Target, the crossover junction endodeoxyribonuclease RuvC from the Terrabacteria group: MFVLGIDPGLTRTGYGIIETGGGRDRAVAAGVIRTDPGLPVAQRLVELRSDLESIVSEHRIDAAAVEQVFVNRNRNTGIAVAMASGVIMEVIAKRGIEVHEYTPSQMKLAVTGSGSADKQQVSAVVSMRLGLKDVGGPADVADALGIAMCHAQHRPMREMGVST

Starting nanobody, numbered sequentially along the chain: QVQLVESGGGLVQAGGSLRLSCAASGFTLSDYAMHWYRQAPGKEREWVAAISSSGGLTHYADSVKGRFTISRDNAKNTVYLQMNSLKPEDTAVYYCNVRIMGDSGIFTDYWGQGTQVTVSA

All structures and binding outcomes here were computed, not measured.

## Variant 1: positions 52 and 106

The binder's edits were S to K at position 52 (CDR2) and I to D at position 106 (CDR3). S52 had rested against target M128, while I106 had grazed target V28, A29 and H59. Predicted binding was much weaker, and the starting design was kept. No reliable pose emerged to show which new charge was at fault.

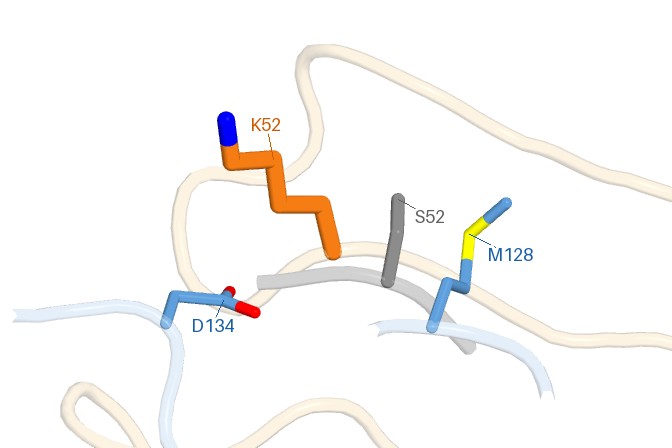
S to K at position 52 near target M128 and D134, with the old side chain gray, the new one orange and target residues blue. In every panel, a dashed line is a polar contact in that particular model; the discussion ignores those that don't recur across predictions.

## Variant 2: positions 99 and 101

CDR3 received R to L at position 99 and M to L at position 101. R99 had hydrogen-bonded to the backbone of target A27 and lain against the like-charged R26; M101 had contacted target A30. Predicted affinity rose sharply, and both edits were carried forward.

L99 nestled against target A27 and L132 and formed a backbone hydrogen bond with G131, while L101 only brushed A30. Binder Y32 also reached target L132, and binder H35 gained contacts with R129 and L130. Relief of the repulsion with R26 may have helped, though neither edit was tested alone.

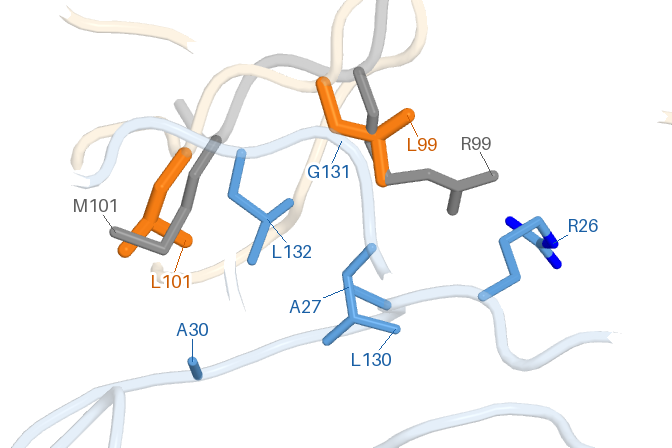
R to L at position 99 and M to L at position 101, with target R26, A27, A30, G131 and L132.

## Variant 3: positions 31 and 50

This variant combined D to Q at position 31 (CDR1) with A to M at position 50 (CDR2). D31 had touched target K133 and V135 and paired its backbone with D134; A50 had sat against target M128. The edits were expected to reduce affinity greatly and were dropped. The pose was uncertain, but methionine may have been too large beside M128.

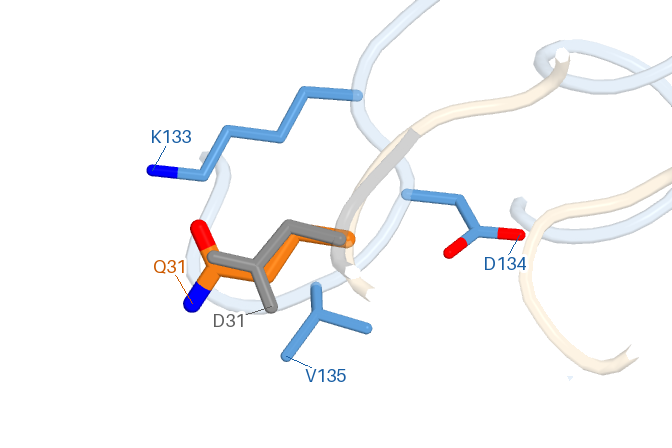
D to Q at position 31, overlaid on the earlier pose, with target K133, D134 and V135.

## Variant 4: positions 32 and 107

The edits were Y to F at position 32 and F to L at position 107. Y32 had contacted target L132 and K133. F107 had covered target A27 through A30 and L132, with a backbone hydrogen bond to V28. The variant was expected to be a far weaker binder and was discarded. No dependable pose was found; leucine perhaps could not fill the broad nonpolar patch under the ring.

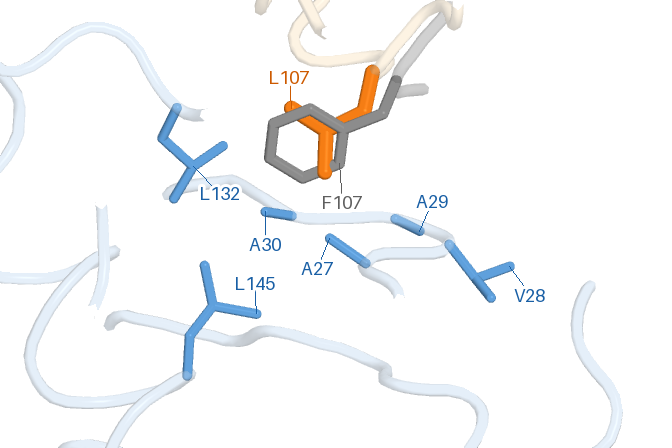
F to L at position 107, with target A27 through A30, L132 and L145.

## Variant 5: positions 33 and 106

Here A to I at position 33 accompanied I to K at position 106. A33 had fitted against target M128 and G131, its backbone bonded to L132, whereas I106 lay at the fringe. Predicted affinity fell steeply, so neither edit was kept. The binding mode was unresolved, though a branched side chain could have crowded the close backbone approach at 33.

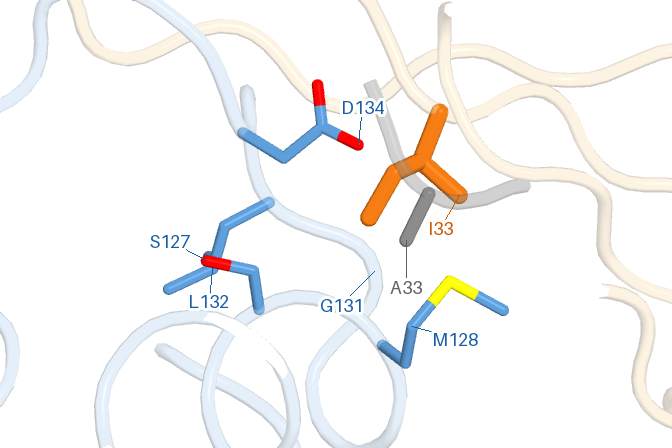
A to I at position 33, with target M128, G131 and L132.

## Variant 6: positions 99 and 101

CDR3 took L to I at position 99 and L to P at position 101. L99 had engaged target A27, G131 and L132, and L101 had skimmed A30. The pair was predicted to destabilize the complex severely and was set aside. There was no trustworthy pose, but either branching near the backbone or a rigid proline might have distorted the loop.

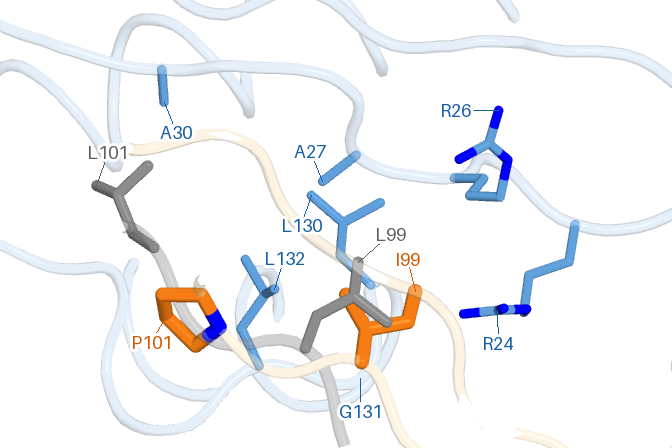
L to I at position 99 and L to P at position 101, with target A27, A30, G131 and L132.

## Variant 7: positions 58 and 105

This variant paired T to Y at position 58 with G to F at position 105. T58 had lightly touched target M128, and G105 had made a backbone hydrogen bond with target A30. Predicted binding was far weaker, leaving the best design so far unchanged. The complex could not be modelled reliably; a ring at 105 may have obstructed the backbone pairing.

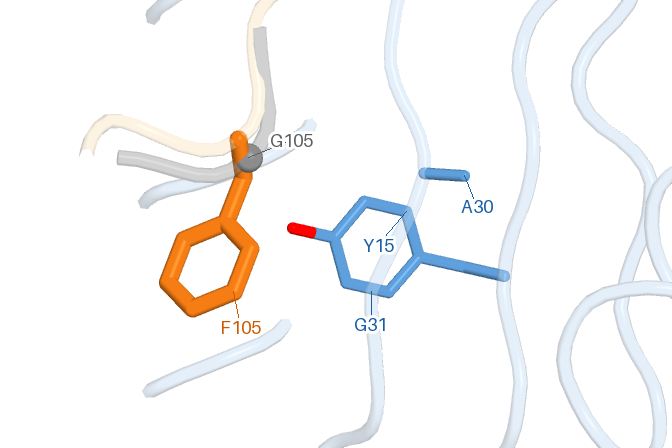
G to F at position 105, with target Y15, A30 and G31.

## Variant 8: positions 31 and 106

The edits were D to S at position 31 and I to R at position 106. D31 had lain along target K133 to V135, and I106 had made only glancing contacts with V28, A29 and H59. Together they were expected to enhance affinity, and both were adopted.

S31 retained the K133 contact and the backbone bond to D134. R106 hydrogen-bonded to the backbone of target E58 and leaned on target H59, although binder H35 lost its bond to R129. Arginine's reach and hydrogen-bond donors may have made a marginal position useful, and serine removed a negative charge near the acidic D134.

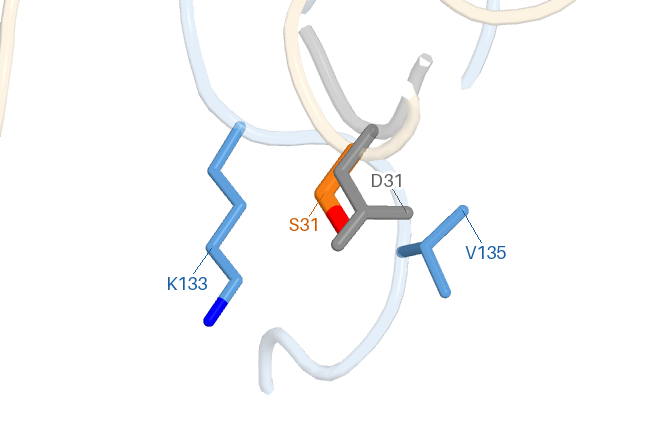
D to S at position 31, with target K133 and V135.

## Variant 9: positions 59 and 99

Next came H to E at position 59 and L to K at position 99. Binder H59 had rested on target M128 and R129; L99 had met A27, G131 and L132. The variant was expected to be a stronger binder and became the best design so far.

E59 preserved histidine's contacts and added salt bridges to target R24 and R129, the likeliest source of the gain. K99 let go of A27 but held G131 and L132, with no close approach to R26 evident.

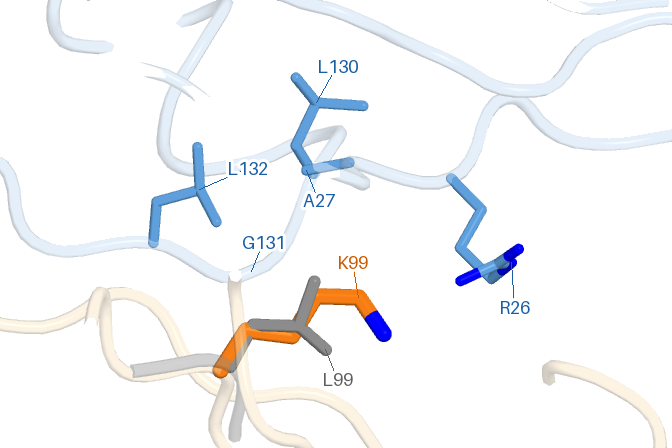
L to K at position 99, with target R26, A27, G131 and L132.

## Variant 10: positions 53 and 99

S to Y at position 53 was combined with K to L at position 99. S53 had grazed target D134 and V135, and K99 had contacted G131 and L132. Predicted affinity dropped substantially, and the edits were rejected.

Y53 pressed against D134 and V135, L99 regained A27, and binder D109 formed a salt bridge with target R26, while Y32 lost L132. Since leucine had been accommodated earlier, tyrosine's bulk was the more likely problem.

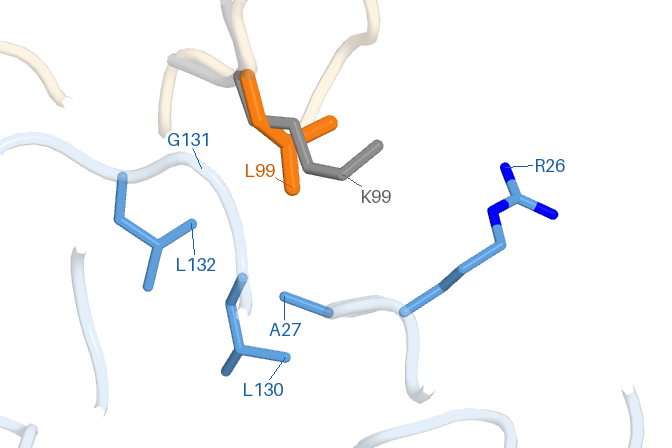
K to L at position 99, with target R26, A27, G131 and L132.

## Variant 11: positions 57 and 99

The edits were L to I at position 57 and K to F at position 99. L57 had lain across target helix residues A124, V125 and M128; K99 had sat by G131 and L132. They were predicted to destabilize the complex strongly and were not retained. Without a credible pose, a poor fit at either site remained possible.

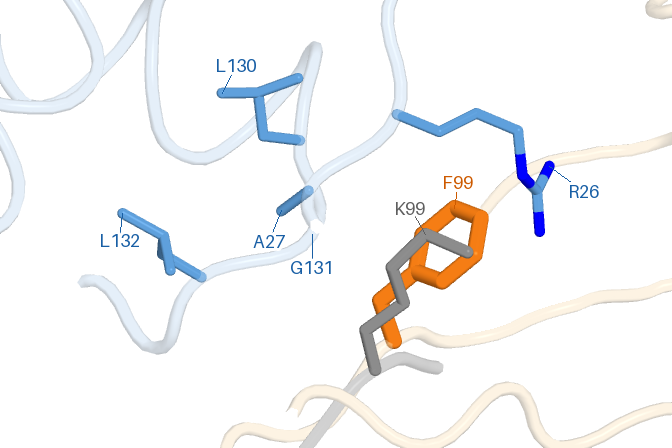
K to F at position 99, with target A27, G131 and L132.

## Variant 12: positions 31 and 98

This variant carried S to N at position 31 and V to W at position 98. S31 had touched target K133 and V135, with backbone bonds to D134 and V135; V98 had just reached G131. Predicted binding was much weaker, and the variant was dropped.

N31 lost V135, Y32 lost L132, and W98 still hardly met the target. The larger side chains may have nudged CDR1 off the target's loop.

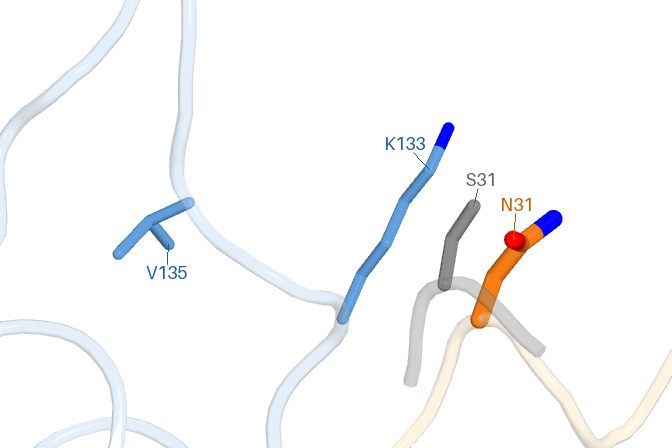
S to N at position 31, with target K133 and V135.

## Variant 13: positions 32 and 33

CDR1 received Y to L at position 32 and A to G at position 33. Y32 had contacted target L132 and K133, and A33 had met M128, G131 and L132. The edits were expected to reduce affinity sharply and were discarded.

L32 touched only K133, while G33 kept just the backbone bond to L132. Removing alanine's methyl group plausibly left a gap and loosened the loop.

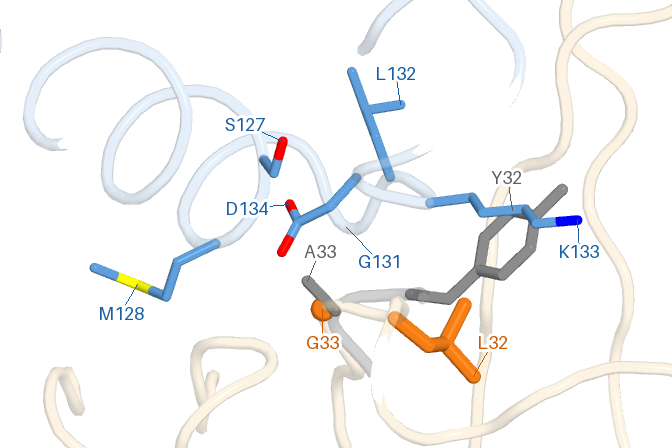
Y to L at position 32 and A to G at position 33, with target M128, G131, L132 and K133.

## Variant 14: positions 57 and 59

CDR2 took L to Y at position 57 and E to H at position 59. L57 had covered target A124, V125 and M128, and E59 had formed salt bridges with R24 and R129. Predicted affinity fell, so neither edit stayed.

Y57 touched the same residues as leucine, but binder H59 lacked the salt bridges and Y32 lost L132. The result was consistent with a benefit from negative charge at 59.

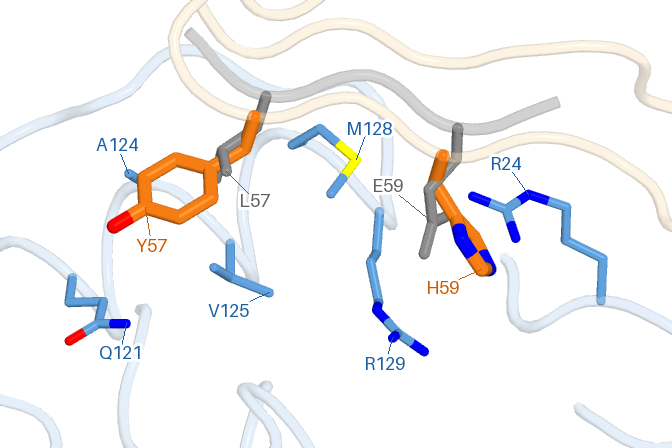
L to Y at position 57 and E to H at position 59, with target R24, A124, V125, M128 and R129.

## Variant 15: positions 59 and 105

The edits were E to Y at position 59 and G to Y at position 105. E59 had paired with target R24 and R129, and G105 with the backbone of A30. The variant was expected to be a much weaker binder and was set aside. No convincing pose resulted; the lost charge and another ring at 105 could both have contributed.

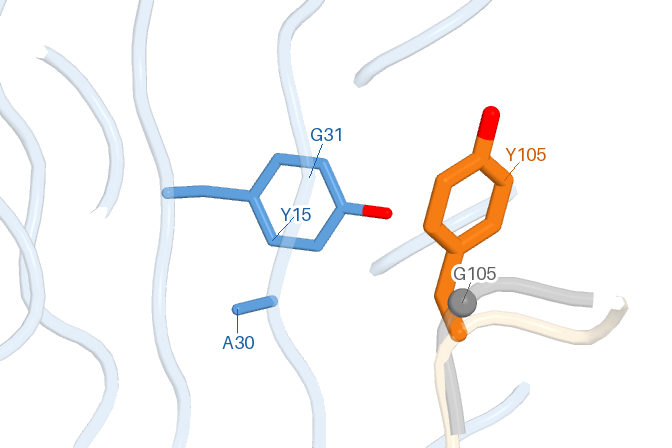
G to Y at position 105, with target Y15, A30 and G31.

## Variant 16: positions 31 and 99

S to D at position 31 came with K to Q at position 99. S31 had run along target K133 to V135, and K99 along G131 and L132. Predicted binding was weaker, and the best design so far stood.

D31 lost V135. Q99 added a hydrogen bond to the backbone of A27, and binder Y37, D109 and W111 all engaged target R26. These gains left the decline unexplained, though restoring an acid near D134 may have been costly.

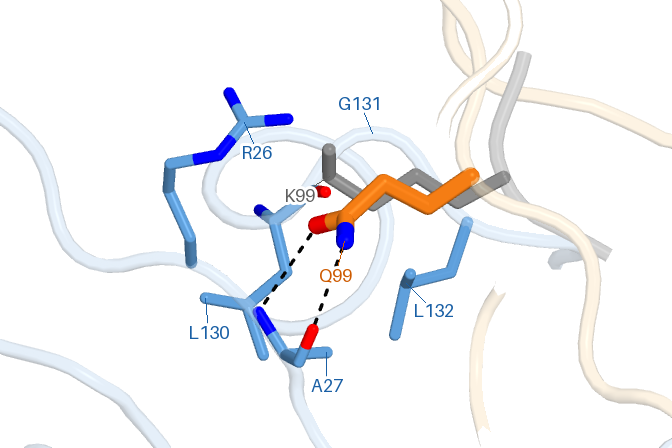
K to Q at position 99, with target R26, A27, G131 and L132.

## Variant 17: positions 32 and 105

This variant joined Y to S at position 32 with G to N at position 105. Y32 had touched target L132 and K133, and G105 had bonded to the backbone of A30. Predicted affinity was essentially unchanged, and the edits were not adopted.

N105 kept the A30 bond. S32 lost L132 and S31 lost K133, but binder F27, V98 and K99 picked up contacts with K133, perhaps compensating. Neither tyrosine at 32 nor glycine at 105 appeared indispensable.

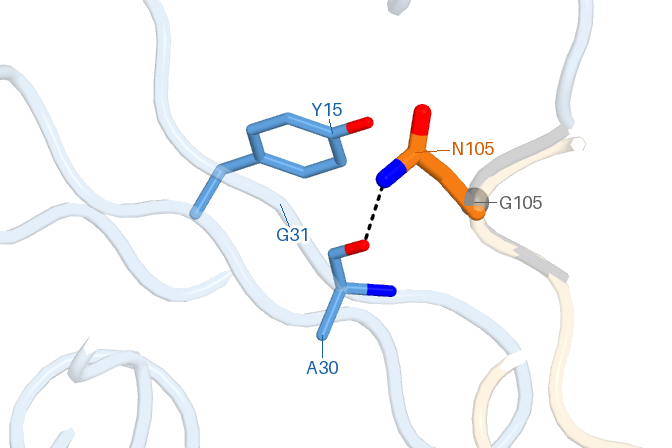
G to N at position 105, with target Y15, A30 and G31.

## The best design and what the target favors

Variant 9 was the best overall, with much stronger predicted binding than the start and a confidently modelled interface. It differed by D to S at position 31, H to E at 59, R to K at 99, M to L at 101 and I to R at 106.

Its sequence: QVQLVESGGGLVQAGGSLRLSCAASGFTLSSYAMHWYRQAPGKEREWVAAISSSGGLTEYADSVKGRFTISRDNAKNTVYLQMNSLKPEDTAVYYCNVKILGDSGRFTDYWGQGTQVTVSA

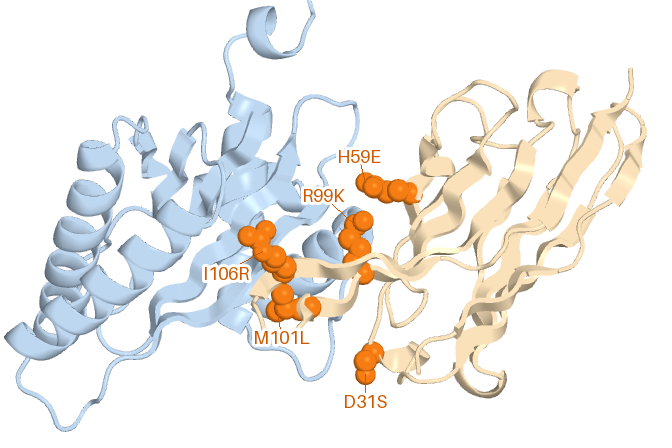
The final complex, with the target pale blue, the binder pale orange and side chains that differ from the start as orange spheres.

Because edits came in pairs, preferences at single positions were inferred. The predictions favored backbone pairing with two stretches of the target: binder S31, A33 and K99 along the G131 to V135 loop, and G105 and F107 along the V28 to A30 strand. Serine suited 31, alanine 33, lysine or leucine 99, and phenylalanine the nonpolar patch under 107. Binder H35, never edited, hydrogen-bonded to the backbone of target M128, R129 and G131.

Around target M128, the predictions favored keeping small residues at binder positions 50 and 52 and leucine at 57. At the edges, they favored glutamate at 59, facing target R24 and R129, and arginine at 106, reaching E58 and H59. They argued against an arginine at 99 close to R26, proline at 101, aromatic rings at 53, 98 or 105, and a change of size at 33. Added contacts alone did not ensure stronger predicted binding.